Student: What surface of the target does this nanobody cover?

Tutor: A mostly helical face, with neighbouring loops and strands, on the late blight resistance protein homolog R1A-3 from Coffea arabica, shown here as what may be a single domain. The structures and binding effects are all computed, not measured, and could be mistaken.

Student: Here are the sequences, numbered straight along each chain with no antibody scheme.

Target: MEGQRWELMEGGFPKLRVLTLTYFKVVEWTETDPDSDDYFLCLQQLNLDSTRILKMMPSCLGRISTLETIEIDHCGDRVKSLVREIEEAQKNYGNVNLEIIID

Starting nanobody: QVQLVESGGGLVQAGGSLRLSCAASGSIERIFGSGWYRQAPGKQRELVATIFSGGSTDYADSVKGRFTISRDNAKNTVYLQMNSLKPEDTAVYYCRHLIFTRYSLRPYWGQGTQVTVSS

Predicted complex (target, then binder):
């Protein structure tokens, strides 16, 4: 129950621009094919609110070229570290304009 | 291509120690974060310890104070020092590296190494 996993399916959410996860009770958030880029093709903003138990995020978030903002609110130090790792990966892919907002 | 080689598992009596290693080899430009997970029979995989790209660490409550994660960036290797082992620590242990190759950033998983702690 508390060890819930969400596997992001290839081709899902192709037009989604803003994703907000509030009280997200997933521990491991992954992707089905880590070699694919067919995830969140239009995503610009990711918001995490009160998402405290998350221990893993999909690696595709570090590669999404449309991503402009990640906002974290009330998520704790582990999630902050996960998001900082995504920011670092995005810079390696050349997206130096990604804004991280931590409350 | 990238390969992960895990070592250091085995059978140990309660109270004993083991050191797990997981070396990544191949076309690696950078390792971001690394971690150790475990799965006991009939249970879901759980995070044991992680070391983030910036060097900060995190541990499951059940292993805090007994296990230590560390890394050697020159060898592309992550370690798990496991002290004061208990029968409840019996599981297959998997390493995970988040690896940037020339073309992609993705996680790679080891094949797993068995740790068995006898009472």
């Amino acid at each position: 129950m508390e060890g819930q996993r969400w596997e992001l399916m290839e081709g899902g959410f192709p037009k989604l621009r803003v994703l907000t996860l509030t009280y997200f009770k997933v521990v491991e958030w992954t992707e089905t094919d880590p070699d694919s880029d067919d995830y969140f093709l239009c995503l610009q903003q990711l918001n995490l609110d009160s998402t405290r138990i998350l221990k893993m995020m999909p690696s595709c978030l570090g590669r999404i070229s449309t991503l402009e903002t990640i906002e974290i609110d009330h998520c704790g130090d582990r999630v902050k570290s996960l998001v900082r790792e995504i920011e670092e990966a995005q810079k390696n892919y050349g997206n130096v304009n990604l804004e991280i907002i931590i409350d | 291509q990238v390969q992960l080689v895990e070592s250091g598992g085995g059978l140990v009596q309660a109270g004993g120690s083991l050191r797990l290693s997981c070396a990544a080899s191949g076309s690696i430009e950078r390792i971001f974060g690394s971690g150790w997970y475990r799965q006991a029979p009939g249970k879901q995989r759980e995070l044991v310890a992680t070391i983030f790209s910036g060097g900060s660490t995190d541990y499951a409550d059940s292993v805090k104070g007994r296990f230590t994660i560390s890394r050697d960036n020159a060898k592309n290797t992550v370690y798990l020092q496991m002290n004061s082992l208990k029968p409840e620590d019996t599981a297959v242990y998997y390493c995970r590296h988040l690896i940037f190759t020339r073309y992609s950033l993705r996680p790679y998983w080891g094949q797993g190494t068995q740790v068995t702690v006898s009472s």

Does p.Leu105Tyr, in the binder's CDR3, hold onto the target as well as before?

Tutor: Yes, and far better in the prediction, so it becomes the best design so far. Leu105 rests against the target's Arg63 and Tyr93, with backbone hydrogen bonds to both and to Ser59. Tyrosine keeps all that and extends the packing to Ser59, Gly62 and Ala89, probably because its broad ring fills more space between the helices. The binder's Phe100 also reaches the target's Asn92, while its Pro107 eases off Pro34.

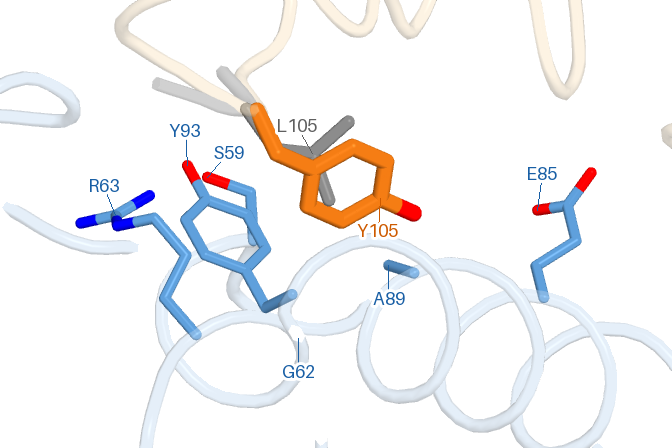
p.Leu105Tyr by the target's Ser59, Gly62, Arg63, Ala89 and Tyr93, with the old side chain gray, the new one orange and target residues blue. Throughout, dashed lines are the polar contacts of just the one model drawn; some don't hold up in repeat predictions, and the text doesn't count them.

Student: Could p.Phe32Leu/p.Asp58Pro cost that design some grip?

Tutor: Yes, the predicted grip loosens greatly, and no reliable placement emerges. Before the change, Phe32 in CDR1 lies against the target's Glu88, Ala89 and Asn92, and Asp58 in CDR2 forms a salt bridge with its Arg78. Leucine is smaller, while proline removes the charge and constrains the backbone. Either could matter.

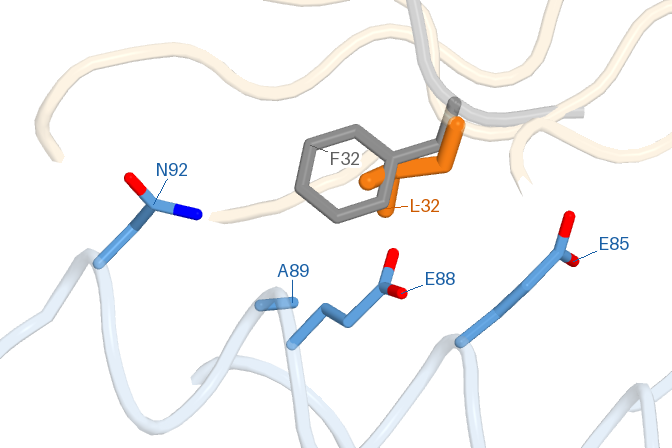
p.Phe32Leu overlaid on the earlier pose, near the target's Glu85, Glu88, Ala89 and Asn92.

Student: Is p.Phe32Tyr/p.Tyr105Gln an improvement on the best design so far?

Tutor: No, it's a large predicted step backward, with an uncertain binding position. Position 32 gains only a hydroxyl, whereas 105 trades the ring against the target's Gly62 and Ala89 for a flexible amide. I suspect the lost ring, but the pair can't establish that.

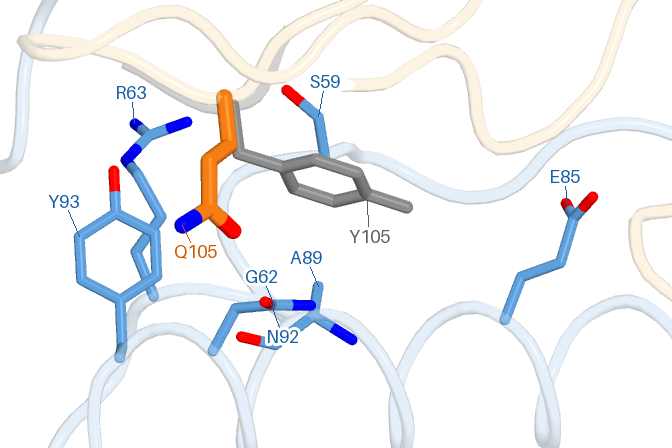
p.Tyr105Gln on the earlier pose, among the target's Ser59, Gly62, Arg63, Ala89 and Tyr93.

Student: Does p.Asp58Tyr/p.Pro107Asn hold on as well?

Tutor: No, it is predicted to hold far less well, and its docking is unresolved. Tyrosine can't replace the charge pairing with the target's Arg78. Pro107 only grazes the target's Pro34 and Ser59, though its rigidity may help shape CDR3.

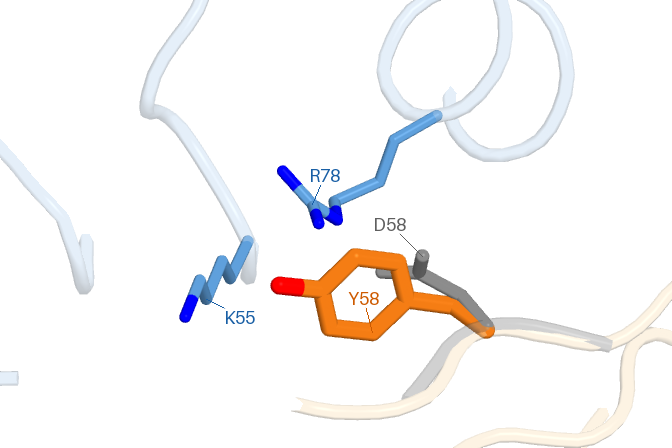
p.Asp58Tyr superposed on the earlier pose, beside the target's Lys55 and Arg78.

Student: Could p.Ser53Pro/p.Asp58Leu weaken the grip?

Tutor: Yes, the computed grip weakens sharply, leaving no trustworthy arrangement. Ser53 in CDR2 hydrogen-bonds to the target's Glu85 through its backbone, and also to Glu88. Proline has neither a backbone NH nor a hydroxyl to donate, and leucine at 58 forfeits the salt bridge too.

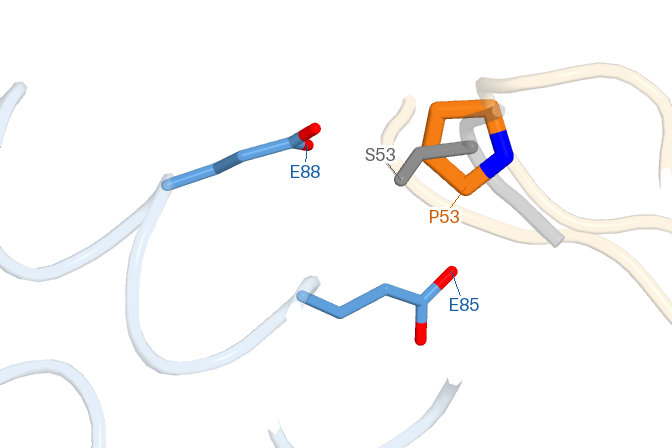
p.Ser53Pro on the earlier pose, next to the target's Glu85 and Glu88.

Student: Does p.Arg96Ile alone improve binding?

Tutor: No, it's a major predicted setback, with no settled pose. Arg96, at the base of CDR3, packs against the target's Met56, as do the framework residues Tyr37 and Trp109. Isoleucine is hydrophobic, but shorter and branched, so arginine's reach or charge may be what counts.

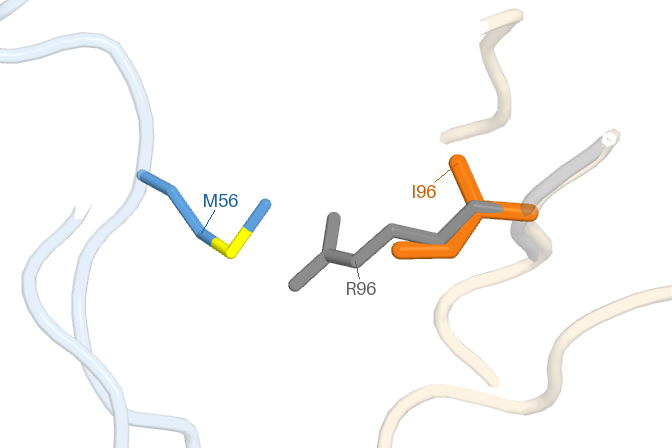
p.Arg96Ile overlaid on the earlier pose, by the target's Met56.

Student: With p.Asp58Trp, does the binder hold on as before?

Tutor: No, its expected hold is much poorer, and its placement is doubtful. This substitution isolates position 58. A bulky neutral ring replaces the carboxylate paired with the target's Arg78, suggesting that this spot favors a small acid over extra packing surface.

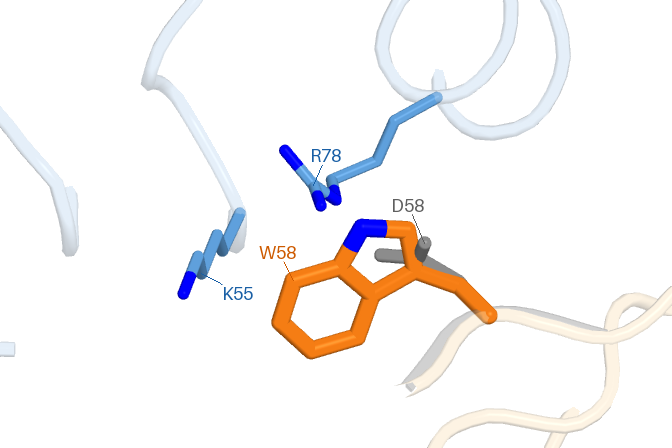
p.Asp58Trp on the earlier pose, near the target's Lys55 and Arg78.

Student: Could p.Asp58Gln/p.Tyr105Ile loosen the grip?

Tutor: Yes, greatly, by prediction, and no dependable complex forms. Glutamine is polar but can't make a salt bridge with the target's Arg78, and isoleucine lacks tyrosine's flat ring. Their separate costs are unknown.

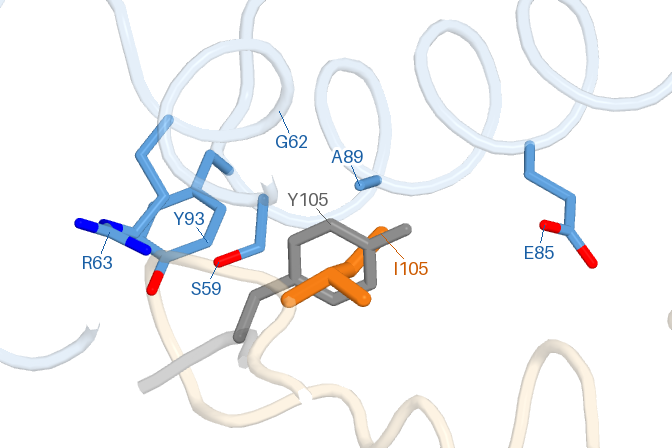
p.Tyr105Ile superposed on the earlier pose, among the target's Ser59, Gly62, Arg63, Ala89 and Tyr93.

Student: Is p.Phe52Arg/p.Pro107Gln a step forward?

Tutor: No, it's a long step back in the prediction, without a clear binding mode. Phe52 in CDR2 sits on the target's Ser81 and Leu82. Arginine would put a positive charge by that leucine and near Arg78, plausibly a poor match, while glutamine at 107 may loosen CDR3.

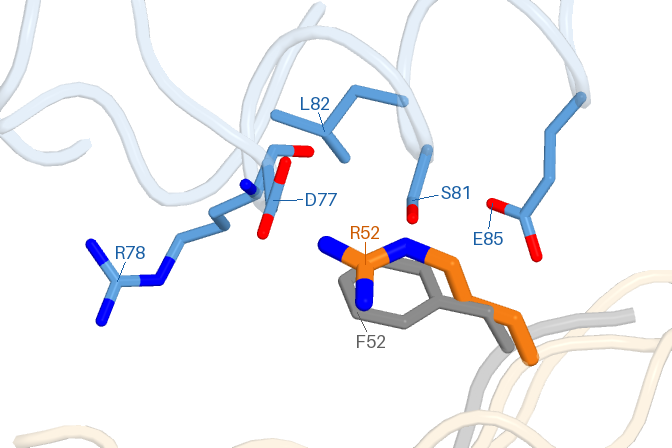
p.Phe52Arg on the earlier pose, by the target's Asp77, Arg78, Ser81, Leu82 and Glu85.

Student: Does p.Phe52Gln/p.Arg106Thr keep its hold?

Tutor: No, the modelled hold is far weaker, and the orientation is uncertain. Besides losing the ring at 52, it removes CDR3's Arg106, which lies along the target's Pro34 and Asp35 and forms a salt bridge with the latter. Threonine is short and uncharged.

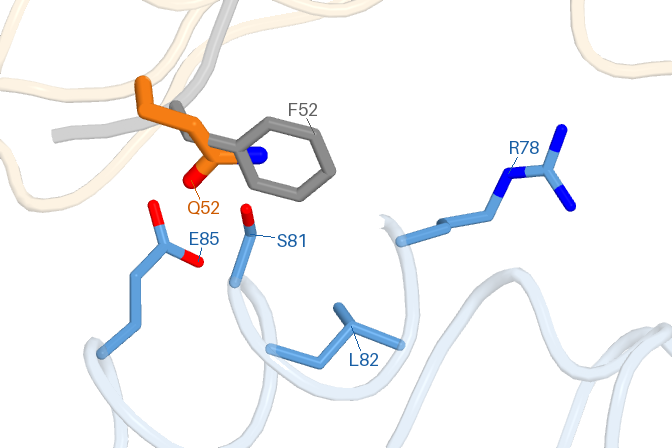
p.Phe52Gln overlaid on the earlier pose, beside the target's Arg78, Ser81, Leu82 and Glu85.

Student: Could p.Ser53Tyr/p.Arg106Glu cost some grip?

Tutor: Yes, the predicted loss is large, with no convincing fit. Tyrosine may crowd the target's Glu85 and Glu88 where serine sits neatly, and glutamate at 106 would face the target's Asp35 with a like charge.

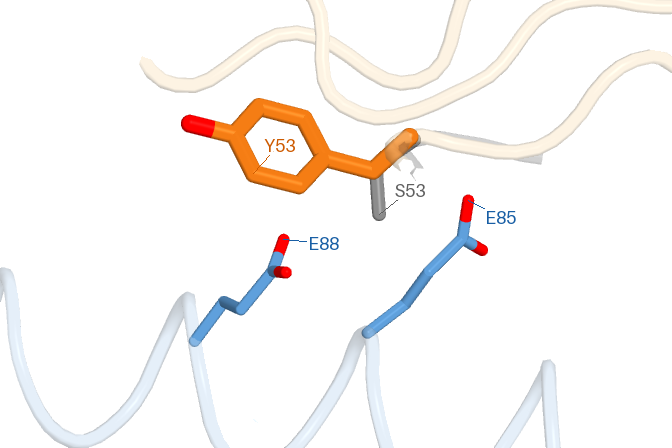
p.Ser53Tyr on the earlier pose, next to the target's Glu85 and Glu88.

Student: Does p.Ser53Thr/p.Arg96Gly improve on the best design so far?

Tutor: No, it is predicted to fall far behind. Thr53 keeps the backbone bond and packing with the target's Glu85 but loses the hydrogen bond to Glu88. Gly96 lets go of the target's Met56, and so does the binder's Tyr37. New contacts, from the binder's Ser56 to Ser81 and its Pro107 to Pro34, evidently don't compensate.

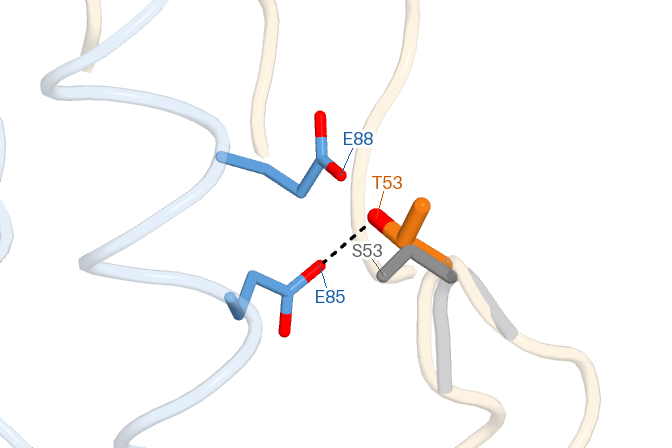
p.Ser53Thr beside the target's Glu85 and Glu88.

Student: Does p.Ser53Thr/p.Asp58Val hold on as well as the best design so far?

Tutor: No, far less well in the model, and it finds no reliable position. Thr53 allows a bound arrangement in the previous variant, so suspicion falls on valine, which can't pair with the target's Arg78. Threonine may still carry a cost.

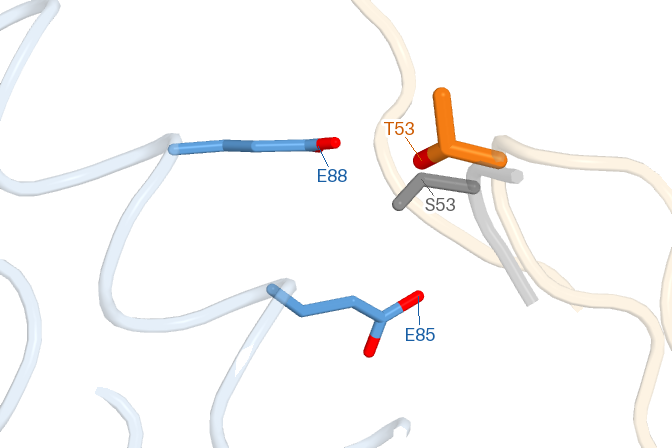
p.Ser53Thr superposed on the earlier pose, by the target's Glu85 and Glu88.

Student: Could p.Phe32Leu/p.Phe100Ile reduce the grip?

Tutor: No, the predicted grip tightens, and both substitutions join Tyr105 in the best design so far. Leu32 packs on the target's Glu85 and Glu88, giving up Ala89 and Asn92. Ile100, in CDR3, keeps the target's Asn92 but leaves Tyr93, which gains a backbone hydrogen bond from the binder's Thr101. The binder's Pro107 regains Pro34, while its Gly33 loses a backbone bond to Glu85.

Smaller side chains may let the loops settle better, though neither substitution can take the credit alone. Leu32 is acceptable here, which points toward Pro58 as the trouble in their earlier pairing.

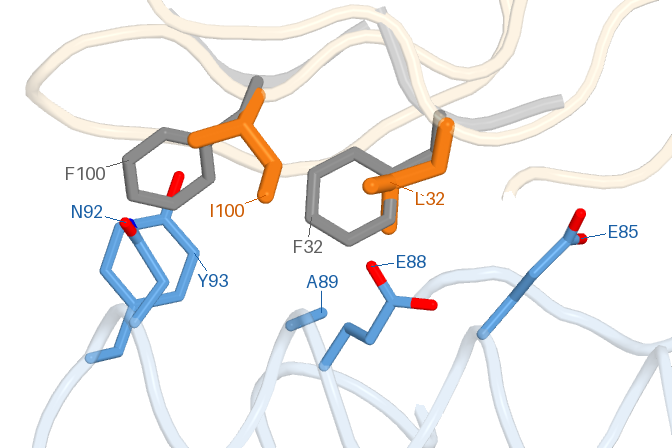
p.Phe32Leu/p.Phe100Ile against the target's Glu85, Glu88, Ala89, Asn92 and Tyr93.

Student: Is p.Phe52Val/p.Tyr103Phe an improvement on that design?

Tutor: No, it's a large computed step backward. Phe52 now spans the target's Arg78, Ser81, Leu82 and Glu85, whereas valine reaches only Ser81. In CDR3, position 103 loses its faint touch on the target's Tyr93. The shrunken packing at 52 seems the likelier cause, despite hydrogen bonds gained from the binder's Gly33 to Glu85 and Thr50 to Arg78.

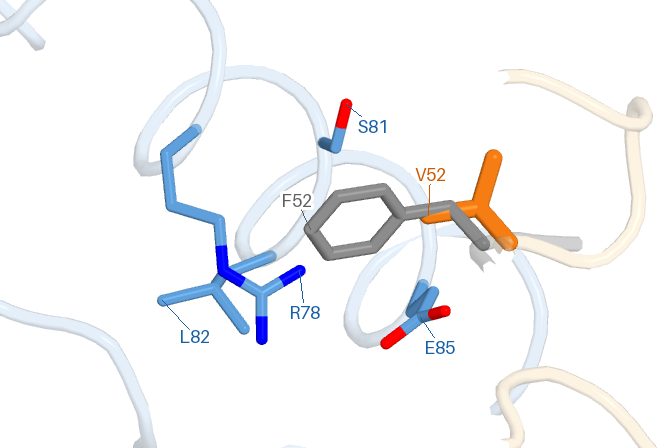
p.Phe52Val by the target's Arg78, Ser81, Leu82 and Glu85.

Student: Does p.Asp58Tyr, by itself, preserve the hold?

Tutor: No, the predicted hold is much worse, with no credible docking. As with tryptophan, an aromatic ring seems unable to stand in for the salt bridge to the target's Arg78.

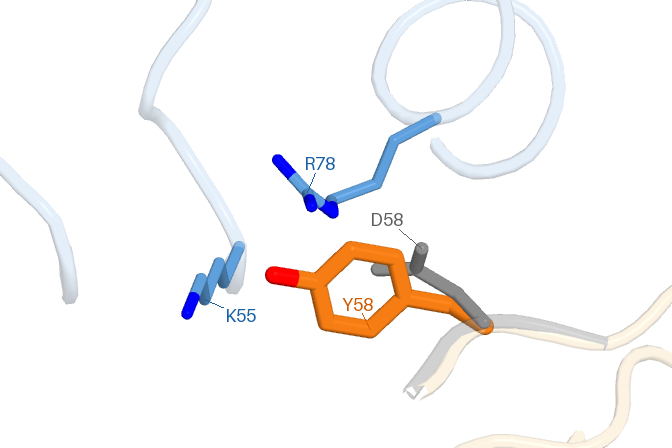
p.Asp58Tyr on the earlier pose, near the target's Lys55 and Arg78.

Student: Could p.Ile100Ala/p.Arg106Asn give up some grip?

Tutor: Yes, a great deal in the prediction, and the placement becomes unreliable. Alanine offers little to pack against the target's Asn92, and asparagine lacks the charge that pairs with Asp35. Every replacement of Arg106 fares badly, but always alongside another substitution.

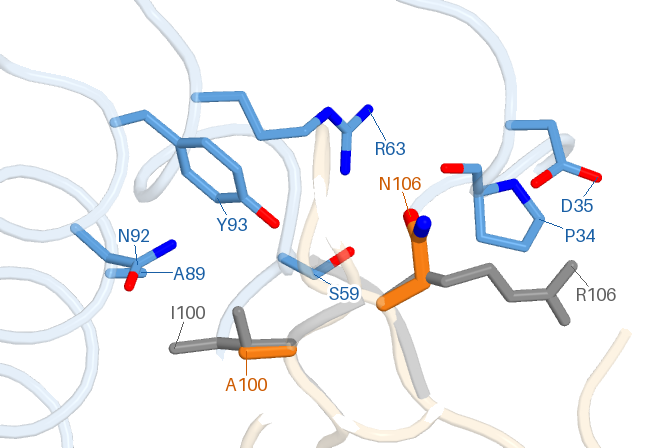
p.Ile100Ala/p.Arg106Asn overlaid on the earlier pose, with the target's Pro34, Asp35, Arg63, Asn92 and Tyr93.

Student: Does p.Phe52Ala/p.Tyr105Ile improve binding?

Tutor: No, it's a predicted step backward. Ala52 only brushes the target's Ser81 and Glu85. Ile105 retains the backbone bond to Arg63 and packing on Arg63, Ala89 and Tyr93, but loses Ser59, Gly62 and the bond to Tyr93. The binder's Asp58 switches its salt bridge to the target's Lys55, while its Thr50 takes up Arg78. The contacts don't explain why this costs less than the Val52 variant.

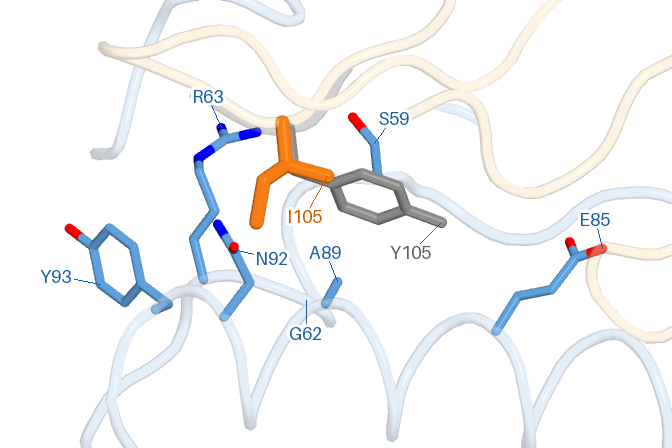
p.Tyr105Ile among the target's Ser59, Gly62, Arg63, Ala89 and Tyr93.

Student: Does p.Leu32Ile/p.Tyr103Glu hold on as well as before?

Tutor: Yes, about as well in the prediction, so the best design so far stays unchanged. Isoleucine packs on the target's Glu85 and Glu88 as leucine does, and Glu103, like tyrosine, merely skims Tyr93. The binder's Ser53 stops packing on Glu85, with little apparent cost.

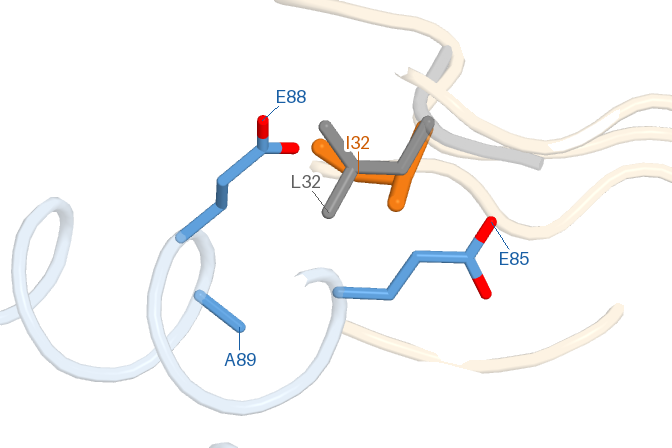
p.Leu32Ile beside the target's Glu85, Glu88 and Ala89.

Student: Which design comes out best overall?

Tutor: The one carrying p.Phe32Leu/p.Phe100Ile/p.Leu105Tyr, predicted to bind far better than the start, with a confidently modelled interface.

Its sequence: QVQLVESGGGLVQAGGSLRLSCAASGSIERILGSGWYRQAPGKQRELVATIFSGGSTDYADSVKGRFTISRDNAKNTVYLQMNSLKPEDTAVYYCRHLIITRYSYRPYWGQGTQVTVSS

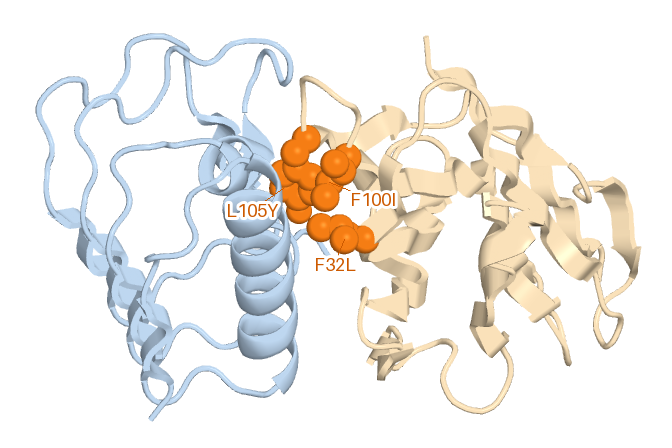
The whole final complex, target pale blue and binder pale orange, with side chains that differ from the start as orange spheres.

Student: So what does this target want from a binder?

Tutor: The predictions favor tyrosine at binder position 105, filling the space among the target's Ser59, Gly62, Arg63, Ala89 and Tyr93. They also favor aspartate at 58, facing the target's Arg78, and arginine at 96, against its Met56. Single substitutions support all three.

Paired substitutions suggest, less firmly, keeping phenylalanine at 52 over the target's Ser81 and Leu82, a small hydrogen-bonding serine at 53 by Glu85 and Glu88, and arginine at 106 for Asp35. Medium aliphatic side chains suit 32 and 100 together, and 103 appears tolerant.

The changes to avoid, by these predictions, are neutralizing 58, shortening 96, removing the rings at 52 or 105, putting proline or bulk at 53, and dropping the positive charge at 106.